# Fitting a helical minibinder to UPF0178 protein B5E75_13280

How can a small protein cover exposed nonpolar side chains while accommodating the charges around them? This site on UPF0178 protein B5E75_13280, from Bacillota, poses that problem: its leucines and tyrosines lie among aspartate, glutamate, lysine and arginine. The binder is a 69-residue miniprotein with three helices.

Target sequence: MRILVDGDATPYKDEIYSLTKTYHIEMHVYVDYAHILKDVPYQVIECDIGHDSVDLFLLSHLQKQDILITQDYGLAALALGKGAYILHISGMEITSQNIDELLLRRYIGAHQRKSGKHIKGPSKQTQEDKQYFLAQLENLLKKLNR

Starting binder: MPGELSEEDIEEIREQYRQAREIAARVMEKYRERNPNPTPEEERELEEFLFEFLPIRLIYRLLNALQRQ

Backbone model:
């Protein structure tokens, strides 16, 4: 069982790594340019096929019961088909029961920005957000305990 | 990496394509439930978003390249 992280911009990587040490789980971070993540204790996997292909490259290596950490609902939707567990950075588990609504909400948000309507930018990351995410990740790891 | 793809790897990419198309169809249906009588333009905009976001076009191009050997 492994934890796969989608992209170098994903927050909390050091805290995720600390959890993986506790549970003796491999951690792999998939990026389009590995130079960005130097001297880190986890494995960095660079995709040489180009930016648009990182998701497909990650999916081709994804195994059943892997845990995917991502902000990308499109990648999450495809990863569900491979039997992966998906945890969004917010701490929300993405499942076959909620993915369709999440995709639609993503479109509505993008459509509103294109129409020029005022939409709040990304929320400032808080300590409470981090603690909630890490608690949710640990709960998932305990549920999958072997 | 592409030069070492097995038959199983290629079939998995085909399955990803089928799943992406199915997911897009489900999201379109959910959109229509929420937005009765959408214009053809509104439906096309969502479909184009889903095809790009689920990278259906990228998957399709990759499959075509693999079939040419």
């Amino acid at each position: 069982m492994r934890i796969l992280v989608d992209g170098d911009a994903t927050p909390y990587k050091d805290e995720i790594y600390s959890l993986t040490k506790t549970y003796h789980i491999e951690m792999h971070v998939y990026v389009d340019y590995a130079h960005i993540l130097k001297d880190v204790p986890y494995q960095v996997i660079e995709c040489d096929i180009g930016h648009d292909s990182v998701d497909l490259f990650l999916l081709s290596h994804l195994q059943k019961q892997d845990i995917l950490i991502t902000q990308d609902y499109g990648l999450a939707a495809l990863a569900l088909g491979k039997g992966a567990y998906i945890l969004h950075i917010s701490g929300m588990e993405i499942t076959s029961q909620n993915i369709d609504e999440l995709l639609l909400r993503r479109y509505i948000g993008a459509h509103q920005r294109k129409s020029g309507k005022h939409i709040k930018g990304p929320s400032k990351q808080t300590q409470e957000d981090k603690q909630y995410f890490l608690a949710q990740l640990e709960n998932l790891l305990k549920k999958l305990n072997r | 990496m592409p030069g070492e793809l097995s038959e199983e790897d290629i079939e998995e990419i085909r399955e990803q394509y089928r799943q992406a198309r199915e997911i897009a169809a489900r999201v379109m249906e959910k959109y229509r439930e929420r937005n009765p009588n959408p214009t053809p333009e509104e439906e096309r905009e969502l479909e184009e978003f889903l095809f790009e976001f689920l990278p259906i076009r990228l998957i399709y191009r990759l499959l075509n390249a693999l079939q040419r050997q």

All structures and binding effects here are computed estimates that only experiments could confirm. Each trial changes the binder and is compared with the current lead, initially the starting design. Changes carry forward only when a trial ranks better.

## Helix 1 and the neighboring contacts

Problem 1. What follows from making I23L/R26V in helix 1?

Solution. Predicted affinity falls sharply. In the current lead, binder Ile23 rests against target Ala77, and binder Arg26 forms a salt bridge with target Asp100. The variant cannot be placed reliably on the target. Valine cannot pair with a carboxylate, which is a plausible cause, though the differently branched leucine may contribute.

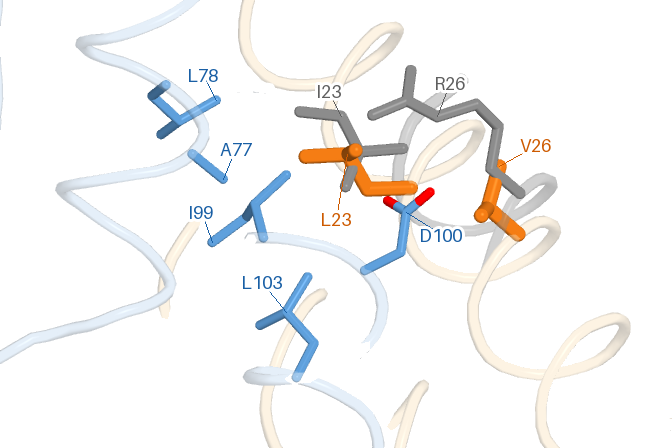
I23L/R26V near target Ala77, Asp100 and Leu103, with old side chains gray, new ones orange and target residues blue. Throughout, dashed lines are the polar contacts of just the one model drawn; the text counts only contacts that most of the models share.

Problem 2. How does R34H/E45K/L54I/L58I, spread over all three helices, compare?

Solution. It ranks worse. Binder Ile54 trades target Gly74 for Leu78 and Leu103, binder Ile58 adds target Leu56, and binder position 45 stays peripheral. However, binder His34 lacks arginine's salt bridge to target Glu101 and only grazes Leu104, while binder Gln16 loses its packing against target Leu59. The new nonpolar contacts may not repay these losses.

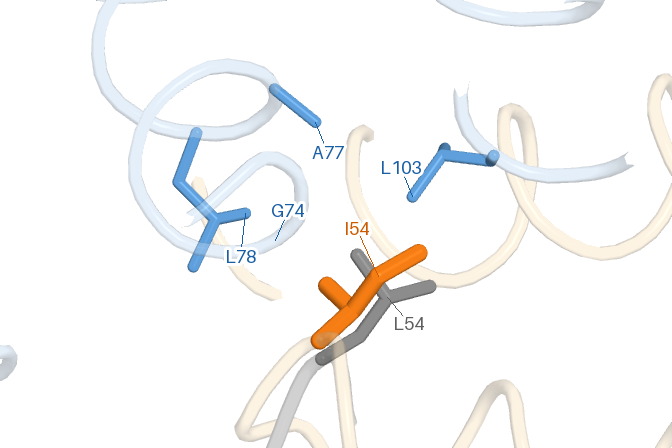
L54I beside target Gly74, Leu78 and Leu103.

Problem 3. What is the effect of Q19M/R34A in helix 1?

Solution. Predicted affinity decreases. Binder Met19 settles against target Gly81, which glutamine only brushed, and binder Ile23 gains target Leu78. Binder Ala34, however, is too short to reach target Glu101 or Leu104. Added packing again coincides with a lost salt bridge, suggesting that the arginine is worth more.

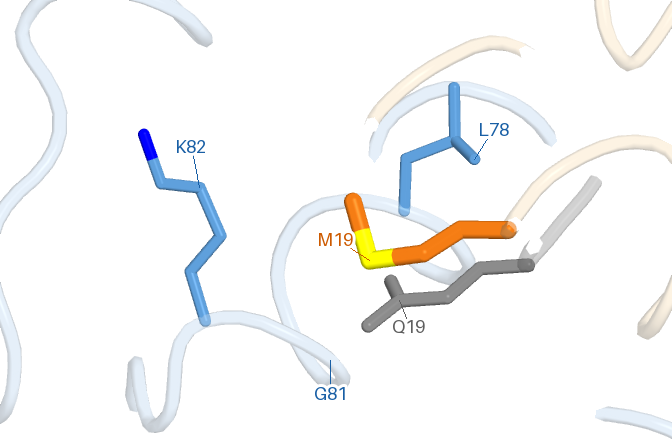
Q19M near target Leu78, Gly81 and Lys82.

Problem 4. R34M/L46Y alters helices 1 and 2. Where does it rank?

Solution. It ranks far worse, and no dependable bound arrangement emerges. Methionine cannot reproduce binder Arg34's charge pairing with target Glu101, and tyrosine adds bulk where binder Leu46 meets target Tyr107. Either could be responsible.

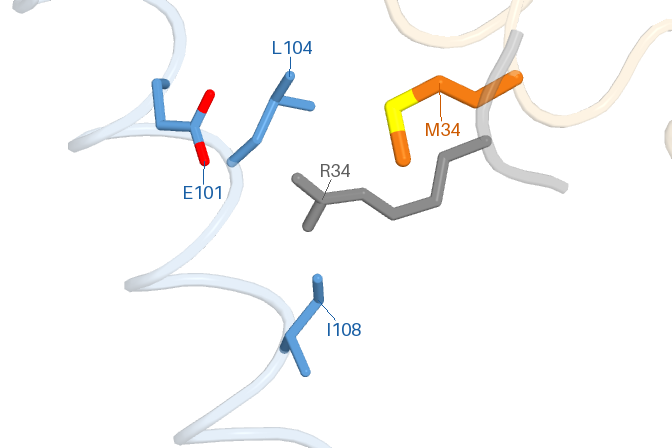
R34M with target Glu101, Leu104 and Ile108.

Problem 5. What happens when the same tyrosine appears in Q19H/L46Y?

Solution. Predicted affinity falls, though less steeply. Binder His19 lies against target Leu78, and binder Tyr46 reaches target Leu104 as well as Tyr107. Binder Lys30 leaves target Glu101 and forms a salt bridge with Asp100. These contacts do not explain the decline.

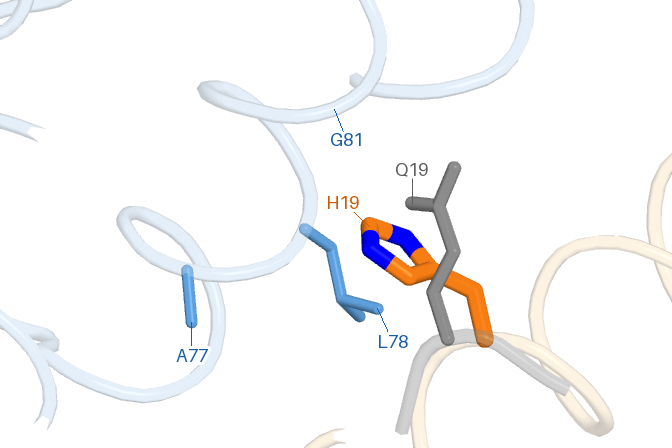
Q19H near target Ala77, Leu78 and Gly81.

Problem 6. How does the binder respond to R26N/L46A/F53Q/I59V?

Solution. A large decrease in predicted affinity follows, with no trustworthy model of the complex. Binder Asn26 lacks the charge that paired with target Asp100. The other changes shrink binder side chains that covered target Tyr107 (Leu46), the patch around Gly74 and Leu103 (Phe53), and Leu56 (Ile59). Their effects cannot be separated.

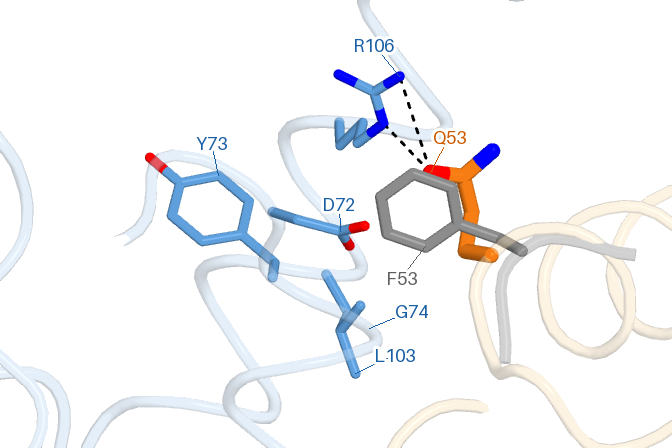
F53Q among target Tyr73, Gly74, Leu103 and Arg106.

Problem 7. What does Q16D/R26N/E45P/L46M do?

Solution. The design ranks far worse, and its placement is uncertain. The binder again gives up Arg26's salt bridge, and it alters Gln16 and Leu46, which met target Leu59 and Tyr107. Binder Glu45 hardly touched the target, but proline lacks a backbone hydrogen-bond donor and could distort helix 2.

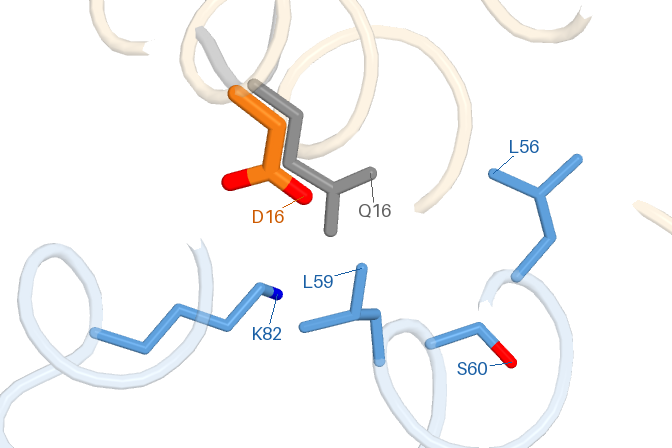
Q16D near target Leu56, Leu59, Ser60 and Lys82.

## Helix 2 and the surface around target Tyr107

Problem 8. How does Q16L/F49W, in helices 1 and 2, fare?

Solution. Predicted affinity increases, and this variant becomes the current lead. Binder Trp49 lies against target Arg106 and Tyr107, as phenylalanine did. Binder Leu16 only skims target Leu59 and Leu78, whereas glutamine pressed against Leu59. The broader indole ring may cover its partners more fully, but neither change is tested alone.

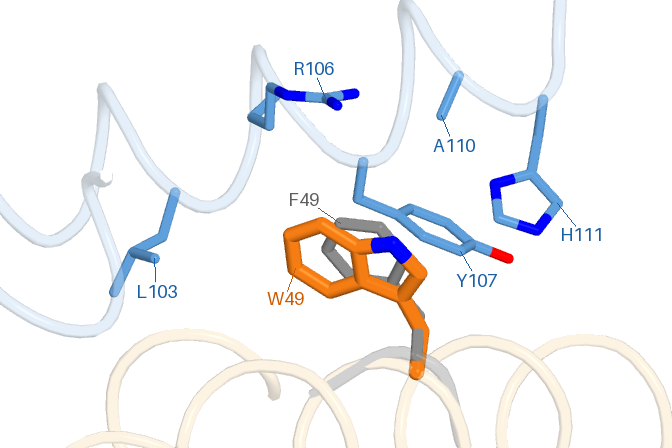
F49W beside target Leu103, Arg106, Tyr107 and His111.

Problem 9. What comes of L46I/F53Q, both in helix 2?

Solution. The design ranks better, so both changes join the current lead. Binder Ile46 retains leucine's contact with target Tyr107. Binder Gln53 gives up phenylalanine's packing against target Tyr73, Gly74 and Leu103, and merely brushes Asp72 and Gly74. The contacts offer no clear reason for the gain. F53Q also appears in trial 6, so a poor combination need not condemn every member.

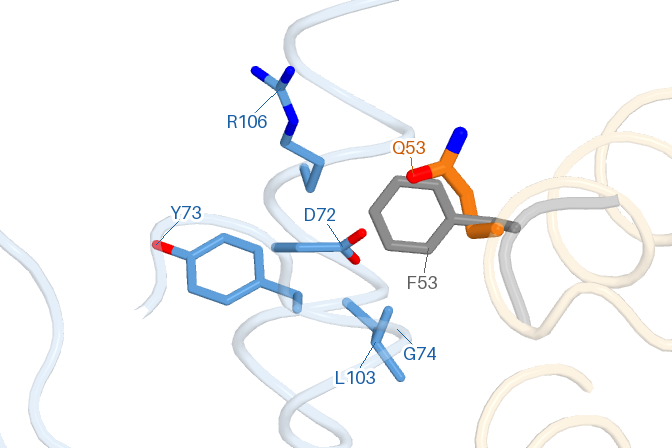
F53Q with target Asp72, Tyr73, Gly74 and Leu103.

Problem 10. Q19F/W49F puts phenylalanine in helices 1 and 2. What is the result?

Solution. Predicted affinity decreases. Binder Phe19 covers target Ala77, Leu80 and Gly81, far more than glutamine did. Binder Phe49 keeps target Arg106 and Tyr107 but loses Leu103 and His111, which tryptophan reaches in the current lead. Helix 1 gains further contacts, while helix 3 loses its packing on target Leu56. The binder may be tilting, gaining on one side at the other's expense.

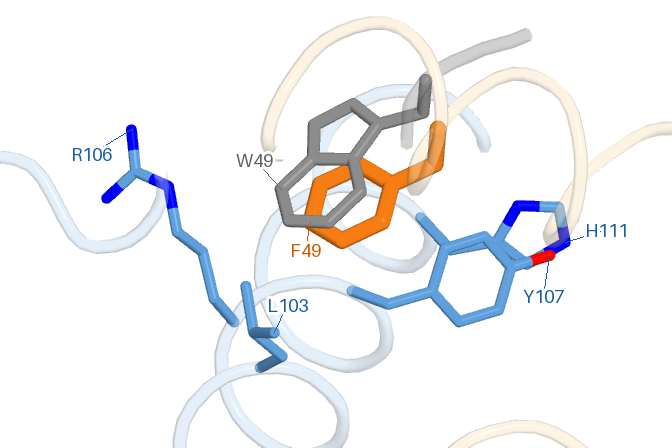
W49F near target Leu103, Arg106, Tyr107 and His111.

Problem 11. Where does P40A/E48D, in helix 2, rank?

Solution. It ranks about the same and is not carried forward. Neither binder position makes a lasting contact with the target before or after, which fits the neutral outcome.

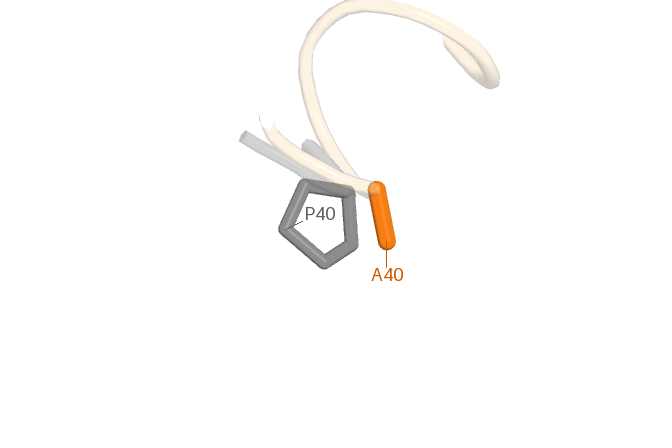
P40A, with no target residue close enough to draw.

## The acidic patches and their nonpolar neighbors

Problem 12. What is expected of M1P/K30L/Q53E/L62R?

Solution. Predicted affinity rises, and all four changes enter the current lead. In helix 3, binder Arg62 forms a salt bridge with target Asp52, where leucine only grazed Leu56. In helix 1, binder Leu30 keeps lysine's contact with target Asp100 and adds Leu104. Binder Pro1 stays off the interface and Glu53 remains marginal. Elsewhere, binder Glu12 gains packing against target Lys82, and binder Leu54 leaves target Gly74. The new charge pair and leucine contact are plausible contributors, though neither is isolated.

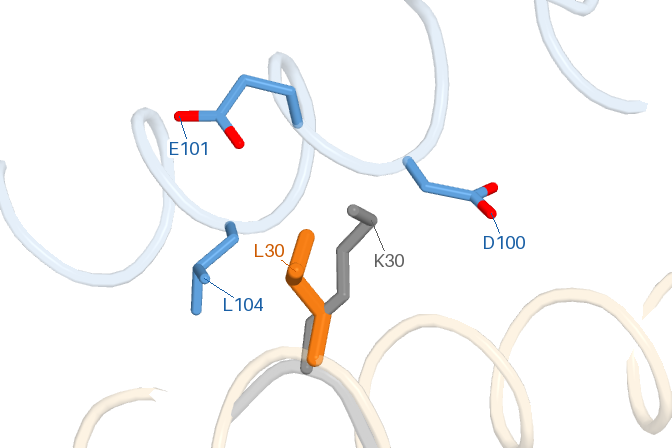
K30L beside target Asp100, Glu101 and Leu104.

Problem 13. How does I23T/Y31F in helix 1 affect the design?

Solution. Predicted affinity is essentially unchanged, and the current lead stays. Binder Phe31 covers target Leu104 as tyrosine did, suggesting that the hydroxyl is dispensable. Binder Thr23 touches target Ala77 more lightly than isoleucine. Binder Gln19 gains packing on target Gly81 while binder Arg34 loses it on target Leu104, so small effects may cancel.

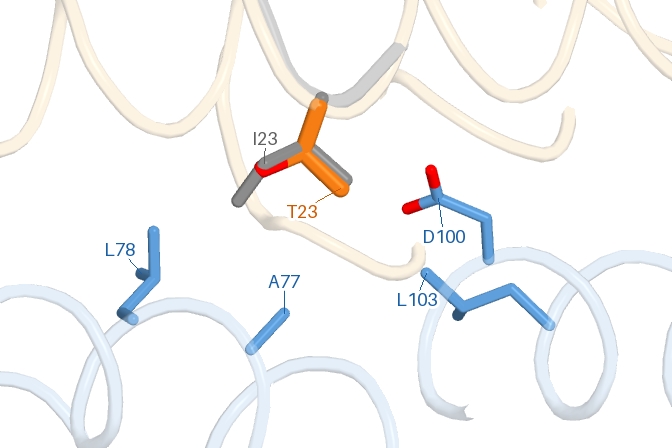
I23T near target Ala77, Asp100 and Leu103.

Problem 14. What follows from L16F/R26E/L30F/E53D?

Solution. Predicted affinity falls steeply, with no reliable binding geometry. Binder Glu26 would put a negative charge beside target Asp100, probably turning attraction into repulsion. The phenylalanines may also crowd target Leu59 and Leu104, where binder leucines fitted. Binder Asp53 shortens a side chain that made little contact.

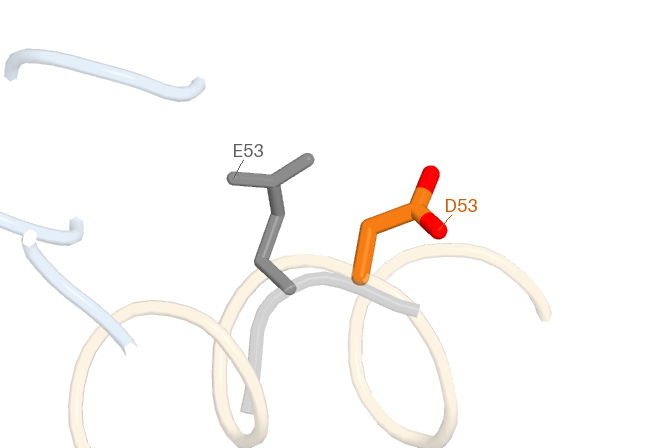
E53D, with the variant laid onto the earlier design's pose and no target residue near enough to draw.

## The contact faces of helices 2 and 3

Problem 15. How does I46V/W49N in helix 2 compare?

Solution. It ranks far worse. Binder Val46 scarcely reaches target Tyr107, against which isoleucine sat. Binder Asn49 hydrogen-bonds to that tyrosine's backbone but surrenders tryptophan's packing on target Leu103, Arg106 and Tyr107. The hydrogen bond and new contacts elsewhere, including binder Glu53 against target Tyr107, apparently cannot replace the larger side chains' coverage.

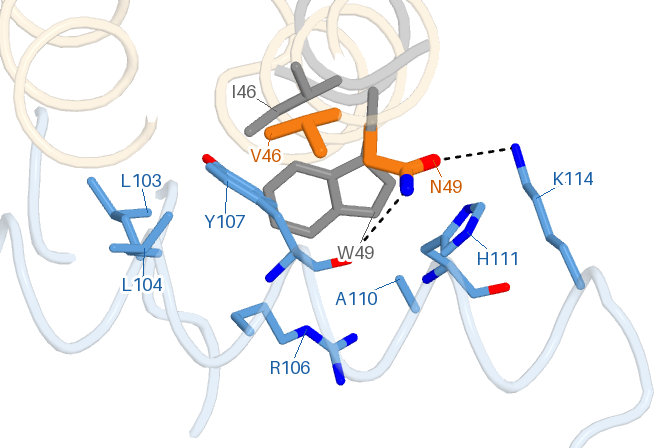
I46V/W49N with target Leu103, Arg106, Tyr107 and His111.

Problem 16. What does L30F/E45A/L54Q/I59V do?

Solution. Predicted affinity decreases greatly, and the bound position is left undetermined. In the current lead, binder Leu30, Leu54 and Ile59 meet target Leu104, Leu103 and Leu56, respectively, while binder Glu45 is peripheral. Making the first bulkier, the second polar and the third smaller may disturb the nonpolar fit across all three helices.

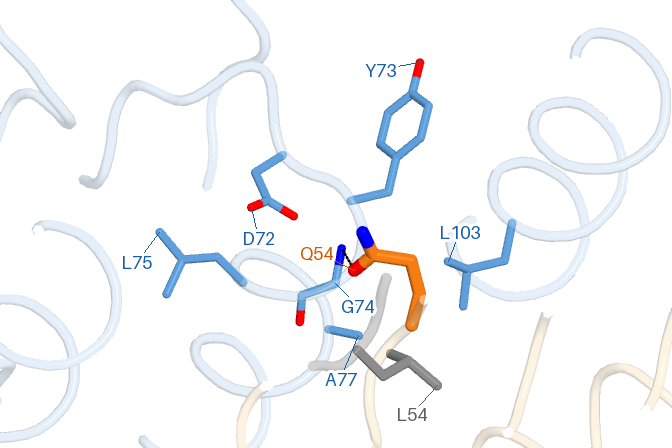
L54Q near target Gly74, Ala77 and Leu103.

Problem 17. Where does Y31F/L58R, in helices 1 and 3, rank?

Solution. It ranks about level with the current lead and is not kept. Binder Phe31 again preserves contact with target Leu104. Binder Arg58 exchanges packing on target Leu56 for a hydrogen bond to Ser53 and a salt bridge with Asp55. Binder Glu53 also pairs with target Arg106, while binder Glu12 and Arg34 lose some packing. Polar groups must shed water to pair, which may help explain the lack of net gain.

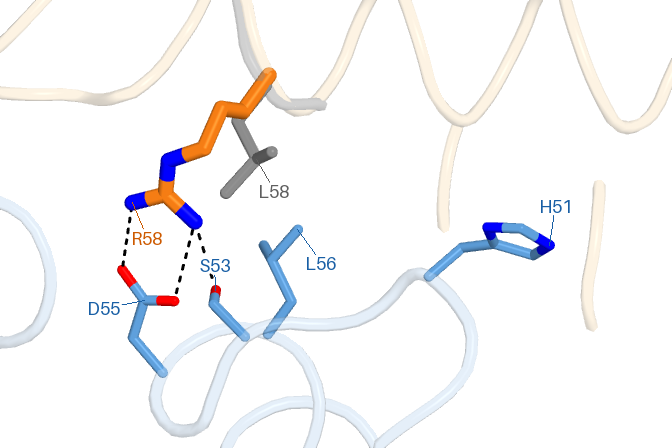
L58R beside target Ser53, Asp55 and Leu56.

Problem 18. What is the effect of E12D/I46L/W49F/L58R?

Solution. Predicted affinity holds about steady, so the current lead remains. The shorter binder Asp12 loses the salt bridge to target Lys82, and binder Phe49 loses target Leu103, while binder Leu46 keeps target Tyr107. Binder Arg58 again engages target Ser53 and Asp55, and binder Glu53 pairs with target Arg106. These gains may offset the losses.

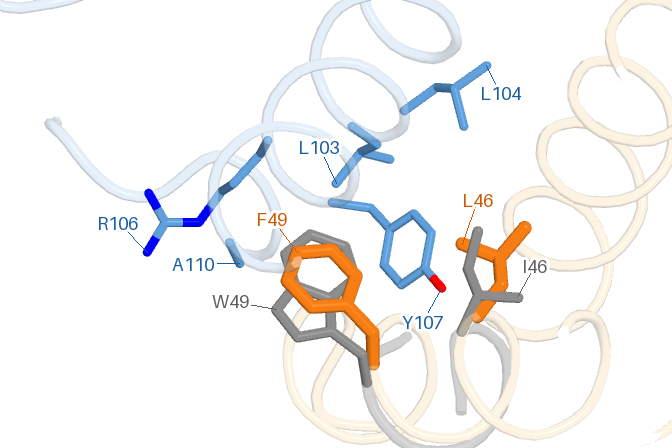
I46L/W49F near target Leu103, Arg106 and Tyr107.

## The whole interface

The best design comes from trial 12 and ranks far better than the start, with a confidently modelled interface. It carries M1P/Q16L/K30L/L46I/F49W/F53E/L62R.

Final binder: PPGELSEEDIEEIRELYRQAREIAARVMELYRERNPNPTPEEEREIEEWLFEELPIRLIYRRLNALQRQ

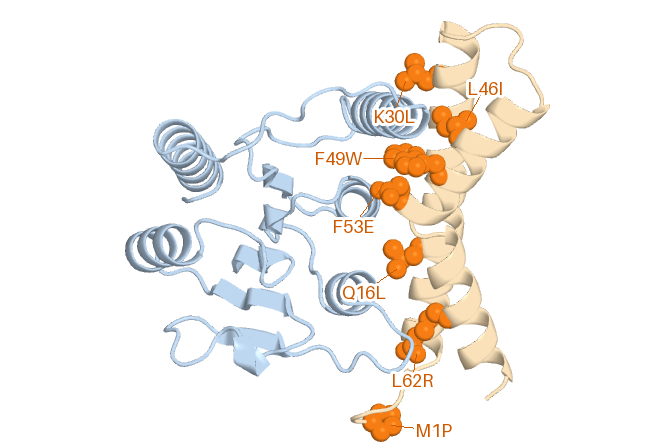
The final complex, with the target pale blue, the binder pale orange and side chains that differ from the start as orange spheres.

The predictions favor nonpolar coverage of the target helix bearing Leu103, Leu104 and Tyr107, supplied by binder Val27, Leu30, Tyr31, Ile46, Trp49 and Leu54. Binder position 49 appears to need an aromatic ring, preferably tryptophan, although phenylalanine holds level in one combination. Position 46 suits isoleucine or leucine, position 31 accepts tyrosine or phenylalanine, and position 53 can be polar. Binder Leu16, Ile23, Leu58 and Ile59 extend the coverage to target Leu59, Ala77 and Leu56.

Around this surface, the predictions favor long, complementary charges: binder Arg26, Arg34 and Arg62 opposite target Asp100, Glu101 and Asp52. Binder Glu12 pairs with target Lys82 but seems more negotiable. Every trial replacing binder Arg26 or Arg34 ranks worse or far worse, though always alongside other changes. The predictions therefore argue against trading those arginines for extra packing, shrinking binder positions 46 and 49 together, or assuming that an added contact must improve the design.